Client: What surface does this minibinder cover on its target, a bacterial carrier domain-containing protein?

Consultant: Mostly a helix that mixes hydrophobic and charged side chains, plus the neighbouring loops. All structures and outcomes here are computed, not measured.

Client: Here is the target: MSAANDPEIAAQVRQIVAEALALDPATVKNESLLMADLGAESLDYLDIVFKIERTFGIQITRGEMQKAARGDMSEEEFAPGGVVSEKGLERLRELMPEAKDRIVPGLRPVQILGLFSVQTFVNMVEAKKRGVVV

And the starting binder, our initial reference: SSPDEIEAGLRVLEEAFEKPIQAEKAAKREGSDELMLAAFALAFDAYEIARAVLEYLAGGDDDEFDRLYEELRRRLRARARQ

This is the structural model for those sequences.
């Protein structure tokens, strides 16, 4: 069963993000971009990840995210010449379906970090609770 | 874990985060997207180490884990603001 958006999970993730960044939860939207809209830095990302892992009883590892994004692709296959390949784009759309409008030809790997939104974490939580992140 | 083990573990974790913290500072100063991406990757790697170390130090006690995490968090943010 696909649970594309569980309102309770979304509300909890918004609260976690607001607390990590010392923001009013009412101003944090599912669509909020962590870097561009909310000003998150690396330690903020990690604090959010930690709180999500503790709140939902899951683990989020970089290796699992890379495998989900690249599969068996090498870095050269993923982004030849510094631009994400069509196969790379398809894999990213699977991981981050909420960002599909920004996952378009011409995407550079450095831009992926700026695609993360509150909804990105909601989708990660929902996928992990289903045990589906391959 | 004893107070000495806890302190030693926290110092190891502070050192594990030194590289990503300095890389992020350099990336902001230089406006380097590539260095910023590297800093985040290094920070996430250090976090994976931190998760394992804090779990060991807490001895499976969730309240102690949370207390130790908050202490680590304070130390890392202080180091980042140097």
């Amino acid at each position: 069963m696909s649970a594309a958006n569980d309102p309770e999970i979304a509300a909890q993730v918004r609260q976690i993000v607001a607390e990590a960044l010392a923001l009013d939860p009412a101003t944090v939207k599912n669509e909020s971009l962590l870097m561009a809209d909310l000003g998150a830095e690396s330690l903020d990302y990690l604090d959010i990840v930690f709180k999500i892992e503790r709140t939902f009883g899951i683990q989020i590892t970089r290796g699992e995210m890379q495998k989900a994004a690249r599969g068996d692709m090498s870095e050269e296959e993923f982004a030849p010449g510094g631009v994400v390949s069509e196969k790379g784009l398809e894999r990213l759309r699977e991981l981050m379906p909420e960002a599909k409008d920004r996952i378009v030809p011409g995407l550079r790997p450095v831009q992926i970090l700026g695609l993360f939104s509150v909804q990105t974490f909601v989708n990660m939580v929902e996928a992990k609770k289903r045990g589906v992140v391959v | 874990s004893s107070p000495d083990e806890i302190e030693a573990g926290l110092r190891v974790l502070e050192e594990a985060f030194e590289k990503p913290i300095q890389a992020e500072k350099a990336a902001k100063r230089e406006g380097s997207d590539e260095l910023m991406l590297a800093a985040f990757a290094l920070a996430f790697d250090a976090y994976e180490i931190a998760r394992a170390v804090l779990e060991y130090l807490a001895g499976g006690d969730d309240d102690e884990f949370d207390r130790l995490y908050e202490e680590l968090r304070r130390r890392l943010r202080a180091r980042a603001r140097q």

How does the binder swap D45M fare? Asp45 forms a salt bridge with target Arg62.

Consultant: It ties with the reference in silico and is not kept. Methionine lies against Arg62 instead, so that charge pair seems dispensable.

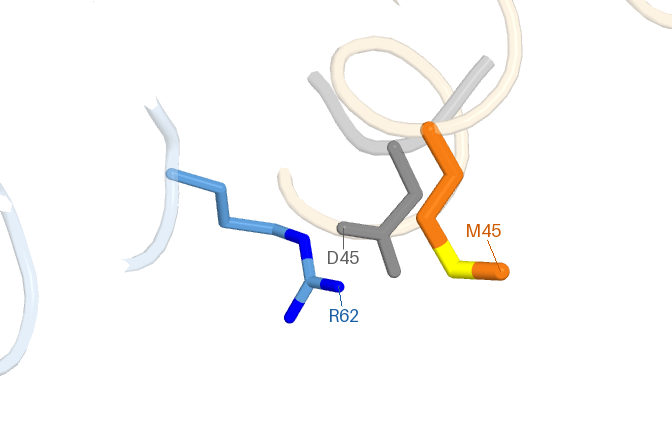
D45M beside target Arg62, with the old side chain gray, the new one orange and the target blue. Each close-up shows one of several predicted models, with close polar atoms joined by dashes; the discussion ignores those that don't recur across predictions.

Client: What about A41E, D45Q and Y69D together? Ala41 grazes target Arg62, Asp45 pairs with it, and Tyr69 hydrogen-bonds to target Asp47 and rests on Phe50.

Consultant: This candidate underperforms badly in silico. Glu41 pairs with Arg62 and Gln45 only brushes it, while Asp69 keeps Phe50 but loses the hydrogen bond. Placing a carboxylate near Asp47 may hurt, though no swap is isolated.

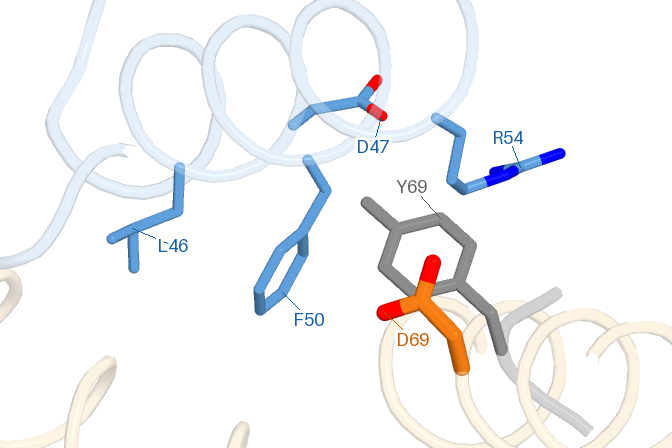
Y69D with target Leu46, Asp47, Phe50 and Arg54.

Client: And A43S? Ala43 just reaches target Ser42 and Leu46.

Consultant: The prediction holds level. Serine hydrogen-bonds to Ser42 and meets Leu46, without evident benefit.

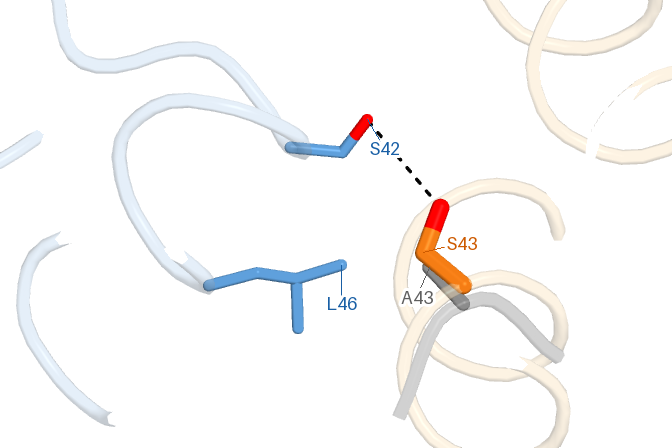
A43S with target Ser42 and Leu46.

Client: Take K28S, L37S and L76Q. Lys28 pairs with target Glu41, Leu37 touches target Val110, and Leu76 touches target Leu43.

Consultant: In silico, it underperforms by a wide margin. None of the new residues holds a steady contact, and the binder shifts. Shorter or more polar side chains probably give up useful anchors, but their shares cannot be separated.

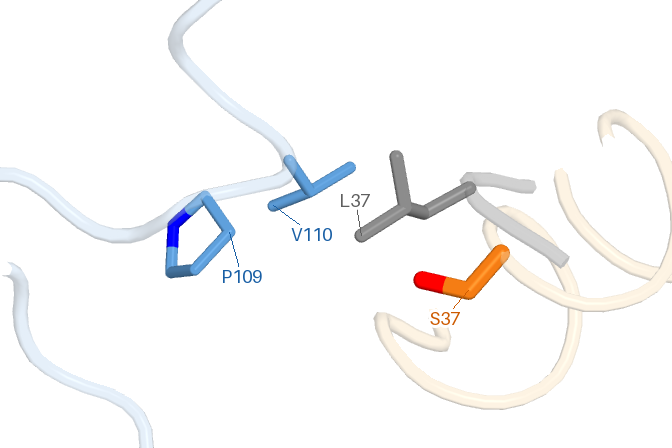
L37S with target Pro109 and Val110.

Client: How about F40D, R51G and R73A? Phe40 sits against target Glu41, Ser42 and Tyr45. Arg51 engages target Glu53, Gln59 and the Ile60 backbone, and Arg73 pairs with target Asp47.

Consultant: The combination heavily underperforms in silico. Asp40 and Gly51 hardly reach the target, Ala73 has no lasting contact, and the pose moves. Losing aromatic bulk and charge pairing together is the likely cause.

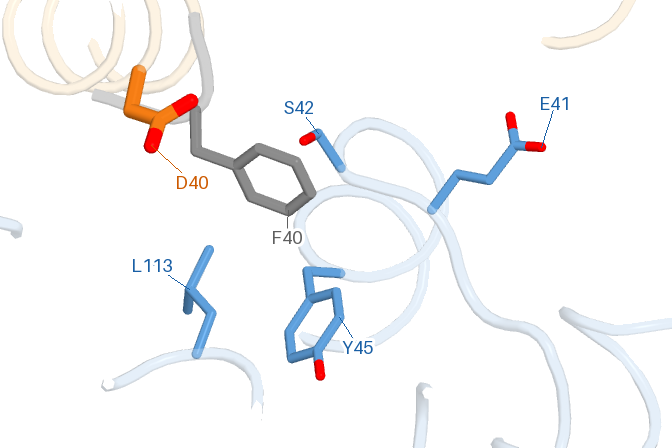
F40D with target Glu41, Ser42, Tyr45 and Leu113.

Client: What does F17M do, where Phe17 leans on target Leu46?

Consultant: It underperforms in silico. Methionine still reaches Leu46, so the contacts offer no explanation; perhaps a rigid ring fits better.

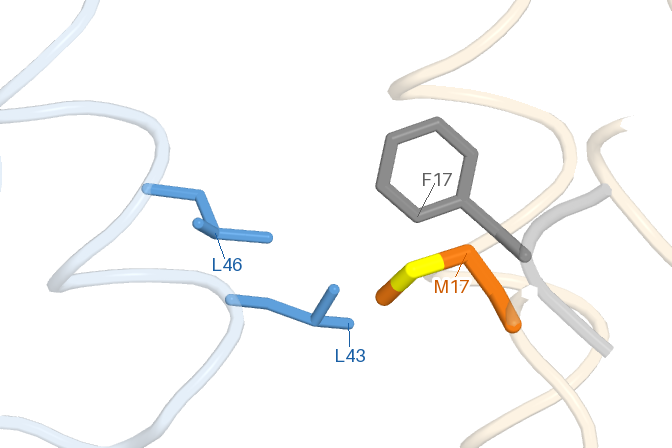
F17M with target Leu43 and Leu46.

Client: And Y69L, replacing the tyrosine that meets target Asp47 and Phe50?

Consultant: Leucine underperforms tyrosine in silico. It retains Phe50 but cannot hydrogen-bond to Asp47, and nearby packing loosens, including binder Phe44 on target Val49. The missing ring or hydroxyl could be responsible.

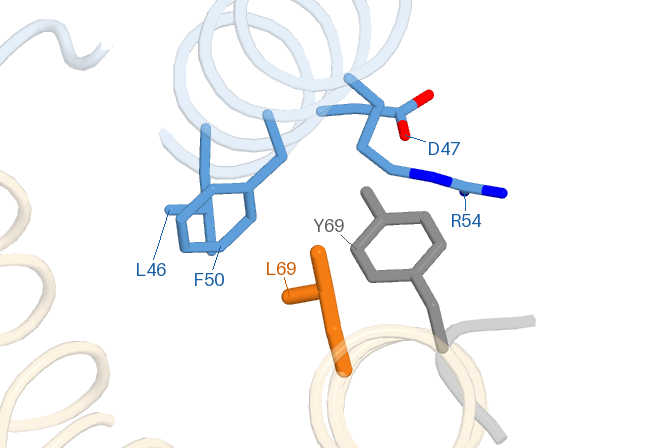
Y69L with target Leu46, Asp47, Phe50 and Arg54.

Client: Consider E24L, E48R and R77A. Glu24 hydrogen-bonds to target Ser42 near the like-charged Glu41. Glu48 meets target Thr61 and the Arg62 backbone. Arg77 touches target Leu43 and pairs with Asp44 and Asp47.

Consultant: Together they underperform in silico. The pose shifts, with Leu24 on target Leu43, Arg48 paired with target Glu53, and Ala77 out of steady contact. The lost polar interactions may have held the binder in register.

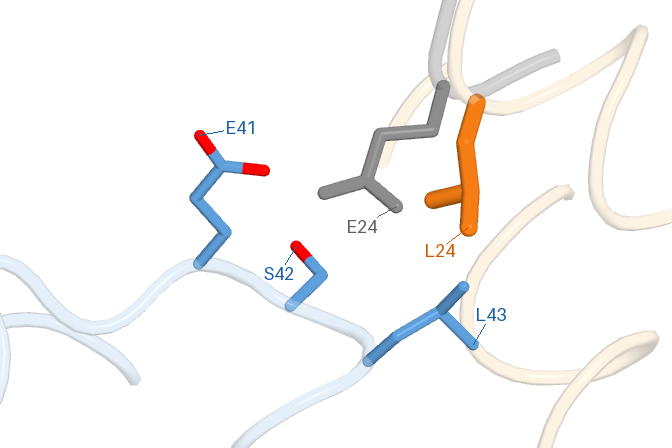
E24L with target Glu41, Ser42 and Leu43.

Client: What about R77Y, at that same arginine beside target Leu43, Asp44 and Asp47?

Consultant: This candidate outperforms the reference in silico and replaces it. Tyrosine stays on Leu43 and hydrogen-bonds to Asp44, while binder Phe17 also reaches Leu43. Covering that leucine while keeping a polar tip apparently outweighs the lost salt bridges.

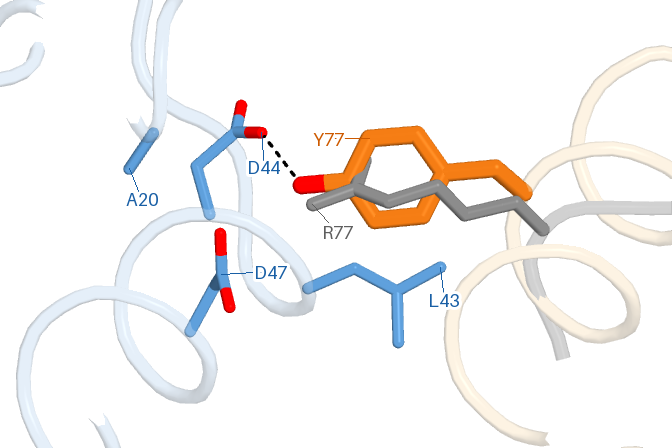
R77Y with target Ala20, Leu43, Asp44 and Asp47.

Client: Now D45E, lengthening the acid paired with target Arg62?

Consultant: It is a draw in silico, so Asp45 stays. Glutamate keeps the salt bridge and adds packing on Arg62, suggesting again that this position is tolerant.

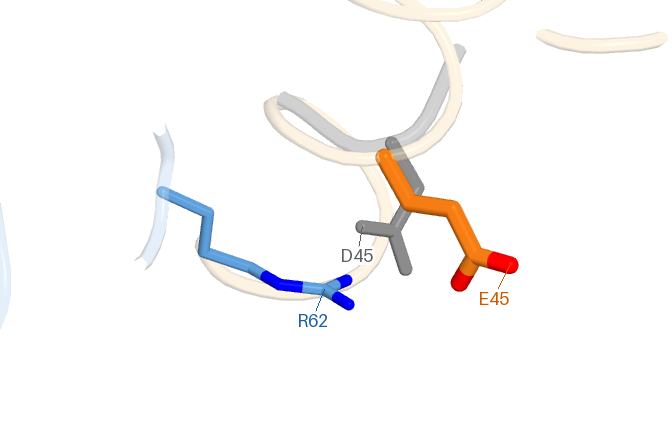
D45E with target Arg62.

Client: And Y69F? Tyr69 still contacts target Asp47 and Phe50.

Consultant: Phenylalanine underperforms in silico. The ring remains on Phe50, but the bond to Asp47 is gone. Every replacement tried here loses that bond, which points to the hydroxyl as important.

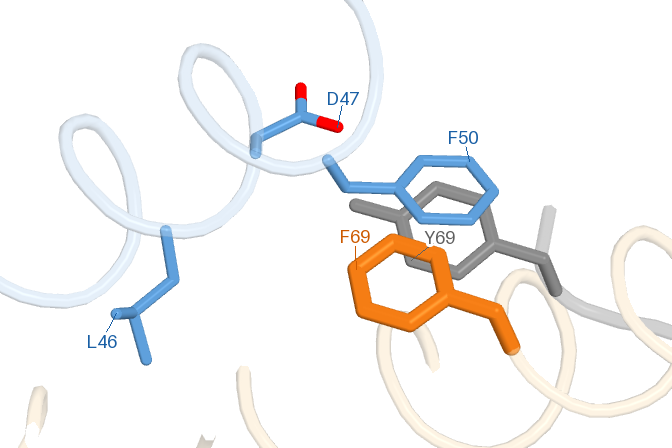
Y69F with target Leu46, Asp47 and Phe50.

Client: How does L37H fare, with Leu37 resting on target Val110?

Consultant: It outperforms in silico and becomes the reference, carrying R77Y along. Histidine keeps Val110, while binder Asp33 hydrogen-bonds to target Gln111 and binder Glu34 pairs with target Arg108. A polar ring may seat this edge better while preserving the packing.

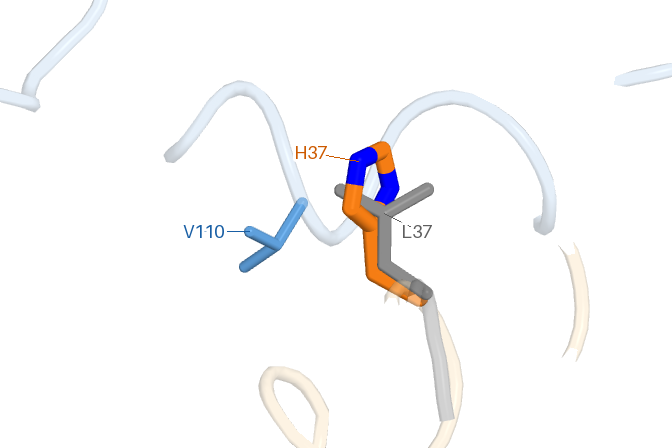
L37H with target Val110.

Client: Take A38E, D45M and F65L. Ala38 has no stable target contact, Asp45 pairs with target Arg62, and Phe65 lies on target Phe50.

Consultant: The set outperforms in silico, and all its swaps join the reference. Glu38 stays clear of the target, Met45 rests on Arg62, and Leu65 keeps Phe50. Binder Phe40 gains target Met65, and binder Glu48 packs against Arg62, so the middle helix may settle more closely. D45M alone made no difference earlier, and no individual swap can claim the gain.

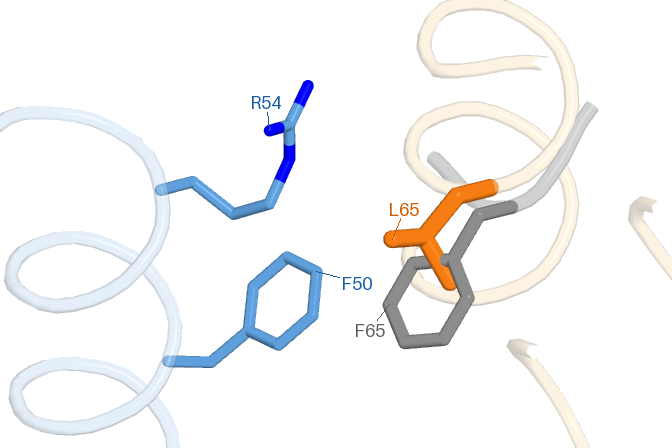
F65L with target Phe50 and Arg54.

Client: What about A43Y, enlarging the alanine that skims target Ser42 and Leu46?

Consultant: It matches the reference in silico and is set aside. Tyrosine covers target Ser42, Leu43 and Leu46, but binder Phe17 loses Leu43 and binder Glu24 loses packing on Ser42. Those changes may cancel out.

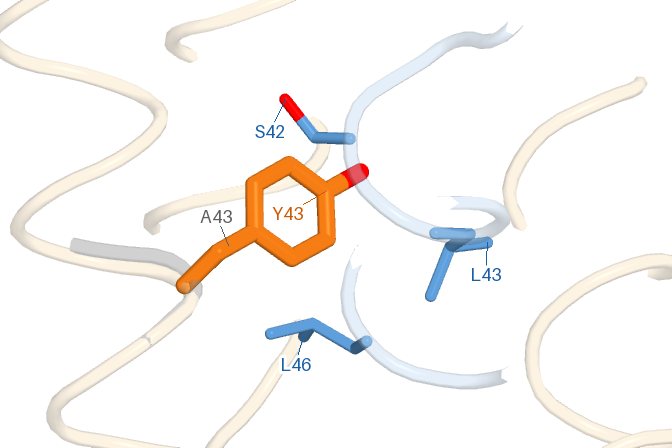
A43Y with target Ser42, Leu43 and Leu46.

Client: And D4S? Asp4 makes no steady contact with the target.

Consultant: The prediction hardly moves. Serine makes none either, as expected so far from the interface, and Asp4 remains.

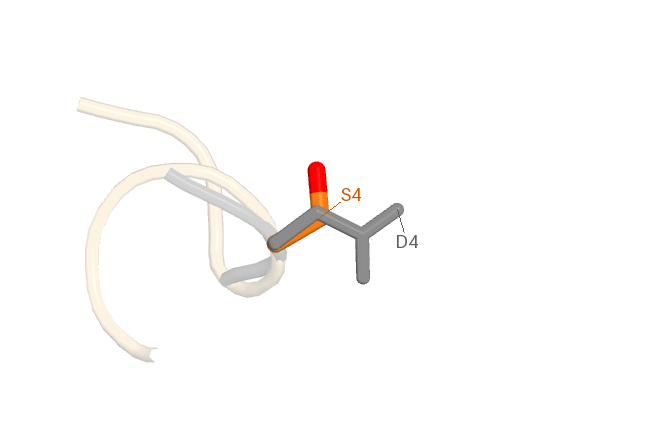
D4S, with no target residue close enough to draw.

Client: How about E55P? Glu55 also lacks a lasting target contact.

Consultant: It comes out even in silico and is not adopted. Proline stays off the target, and a hydrogen bond from binder Arg51 to the target's Ile60 backbone brings no clear gain.

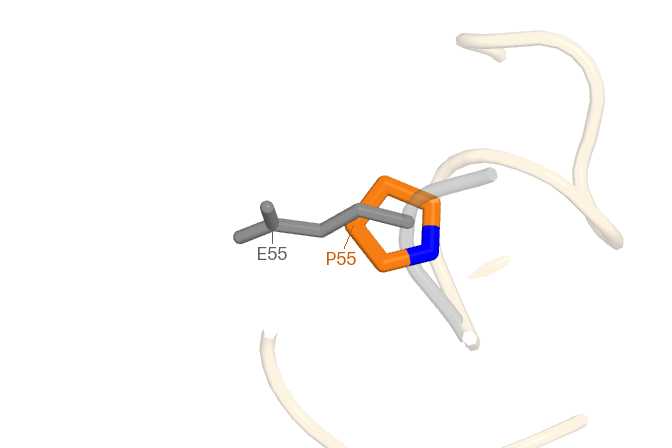
E55P, with no target residue near enough to show.

Client: Which design is best overall?

Consultant: The one with L37H, A38E, D45M, F65L and R77Y. It far outperforms the start in silico, with a confidently predicted interface.

Its sequence is: SSPDEIEAGLRVLEEAFEKPIQAEKAAKREGSDELMHEAFALAFMAYEIARAVLEYLAGGDDDELDRLYEELRRRLYARARQ

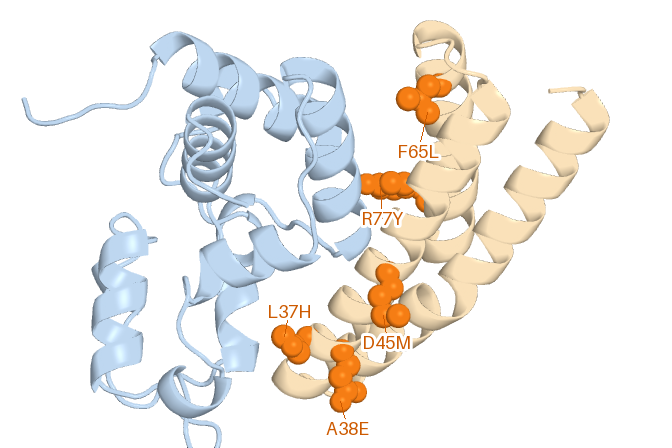
The final complex, target pale blue and binder pale orange, with side chains that differ from the start as orange spheres.

Client: So what does this target want from a binder?

Consultant: The predictions favor an aromatic core: binder Phe40, Phe44 and Tyr47 spread over target Tyr45, Leu46, Val49, Phe50 and Met65. Binder Phe17, Leu76 and Tyr77 cover target Leu43, and binder Leu65 meets Phe50. Rings with polar groups are favored where hydrophobic and polar surfaces adjoin: Tyr69 at target Asp47, Tyr77 at target Asp44, and His37 at target Val110.

Around that core, the model pairs binder Lys28, Arg51 and Arg73 with target Glu41, Glu53 and Asp47, and binder acids at 33, 34, 48, 62 and 66 with target arginines, while binder Glu24 hydrogen-bonds to target Ser42. These contacts, like the core, are not tested singly. Binder positions 4, 43, 45 and 55 tolerate the single swaps tried. The predictions argue against removing the Tyr69 hydroxyl, trading Phe17 for methionine, or stripping several anchoring side chains at once.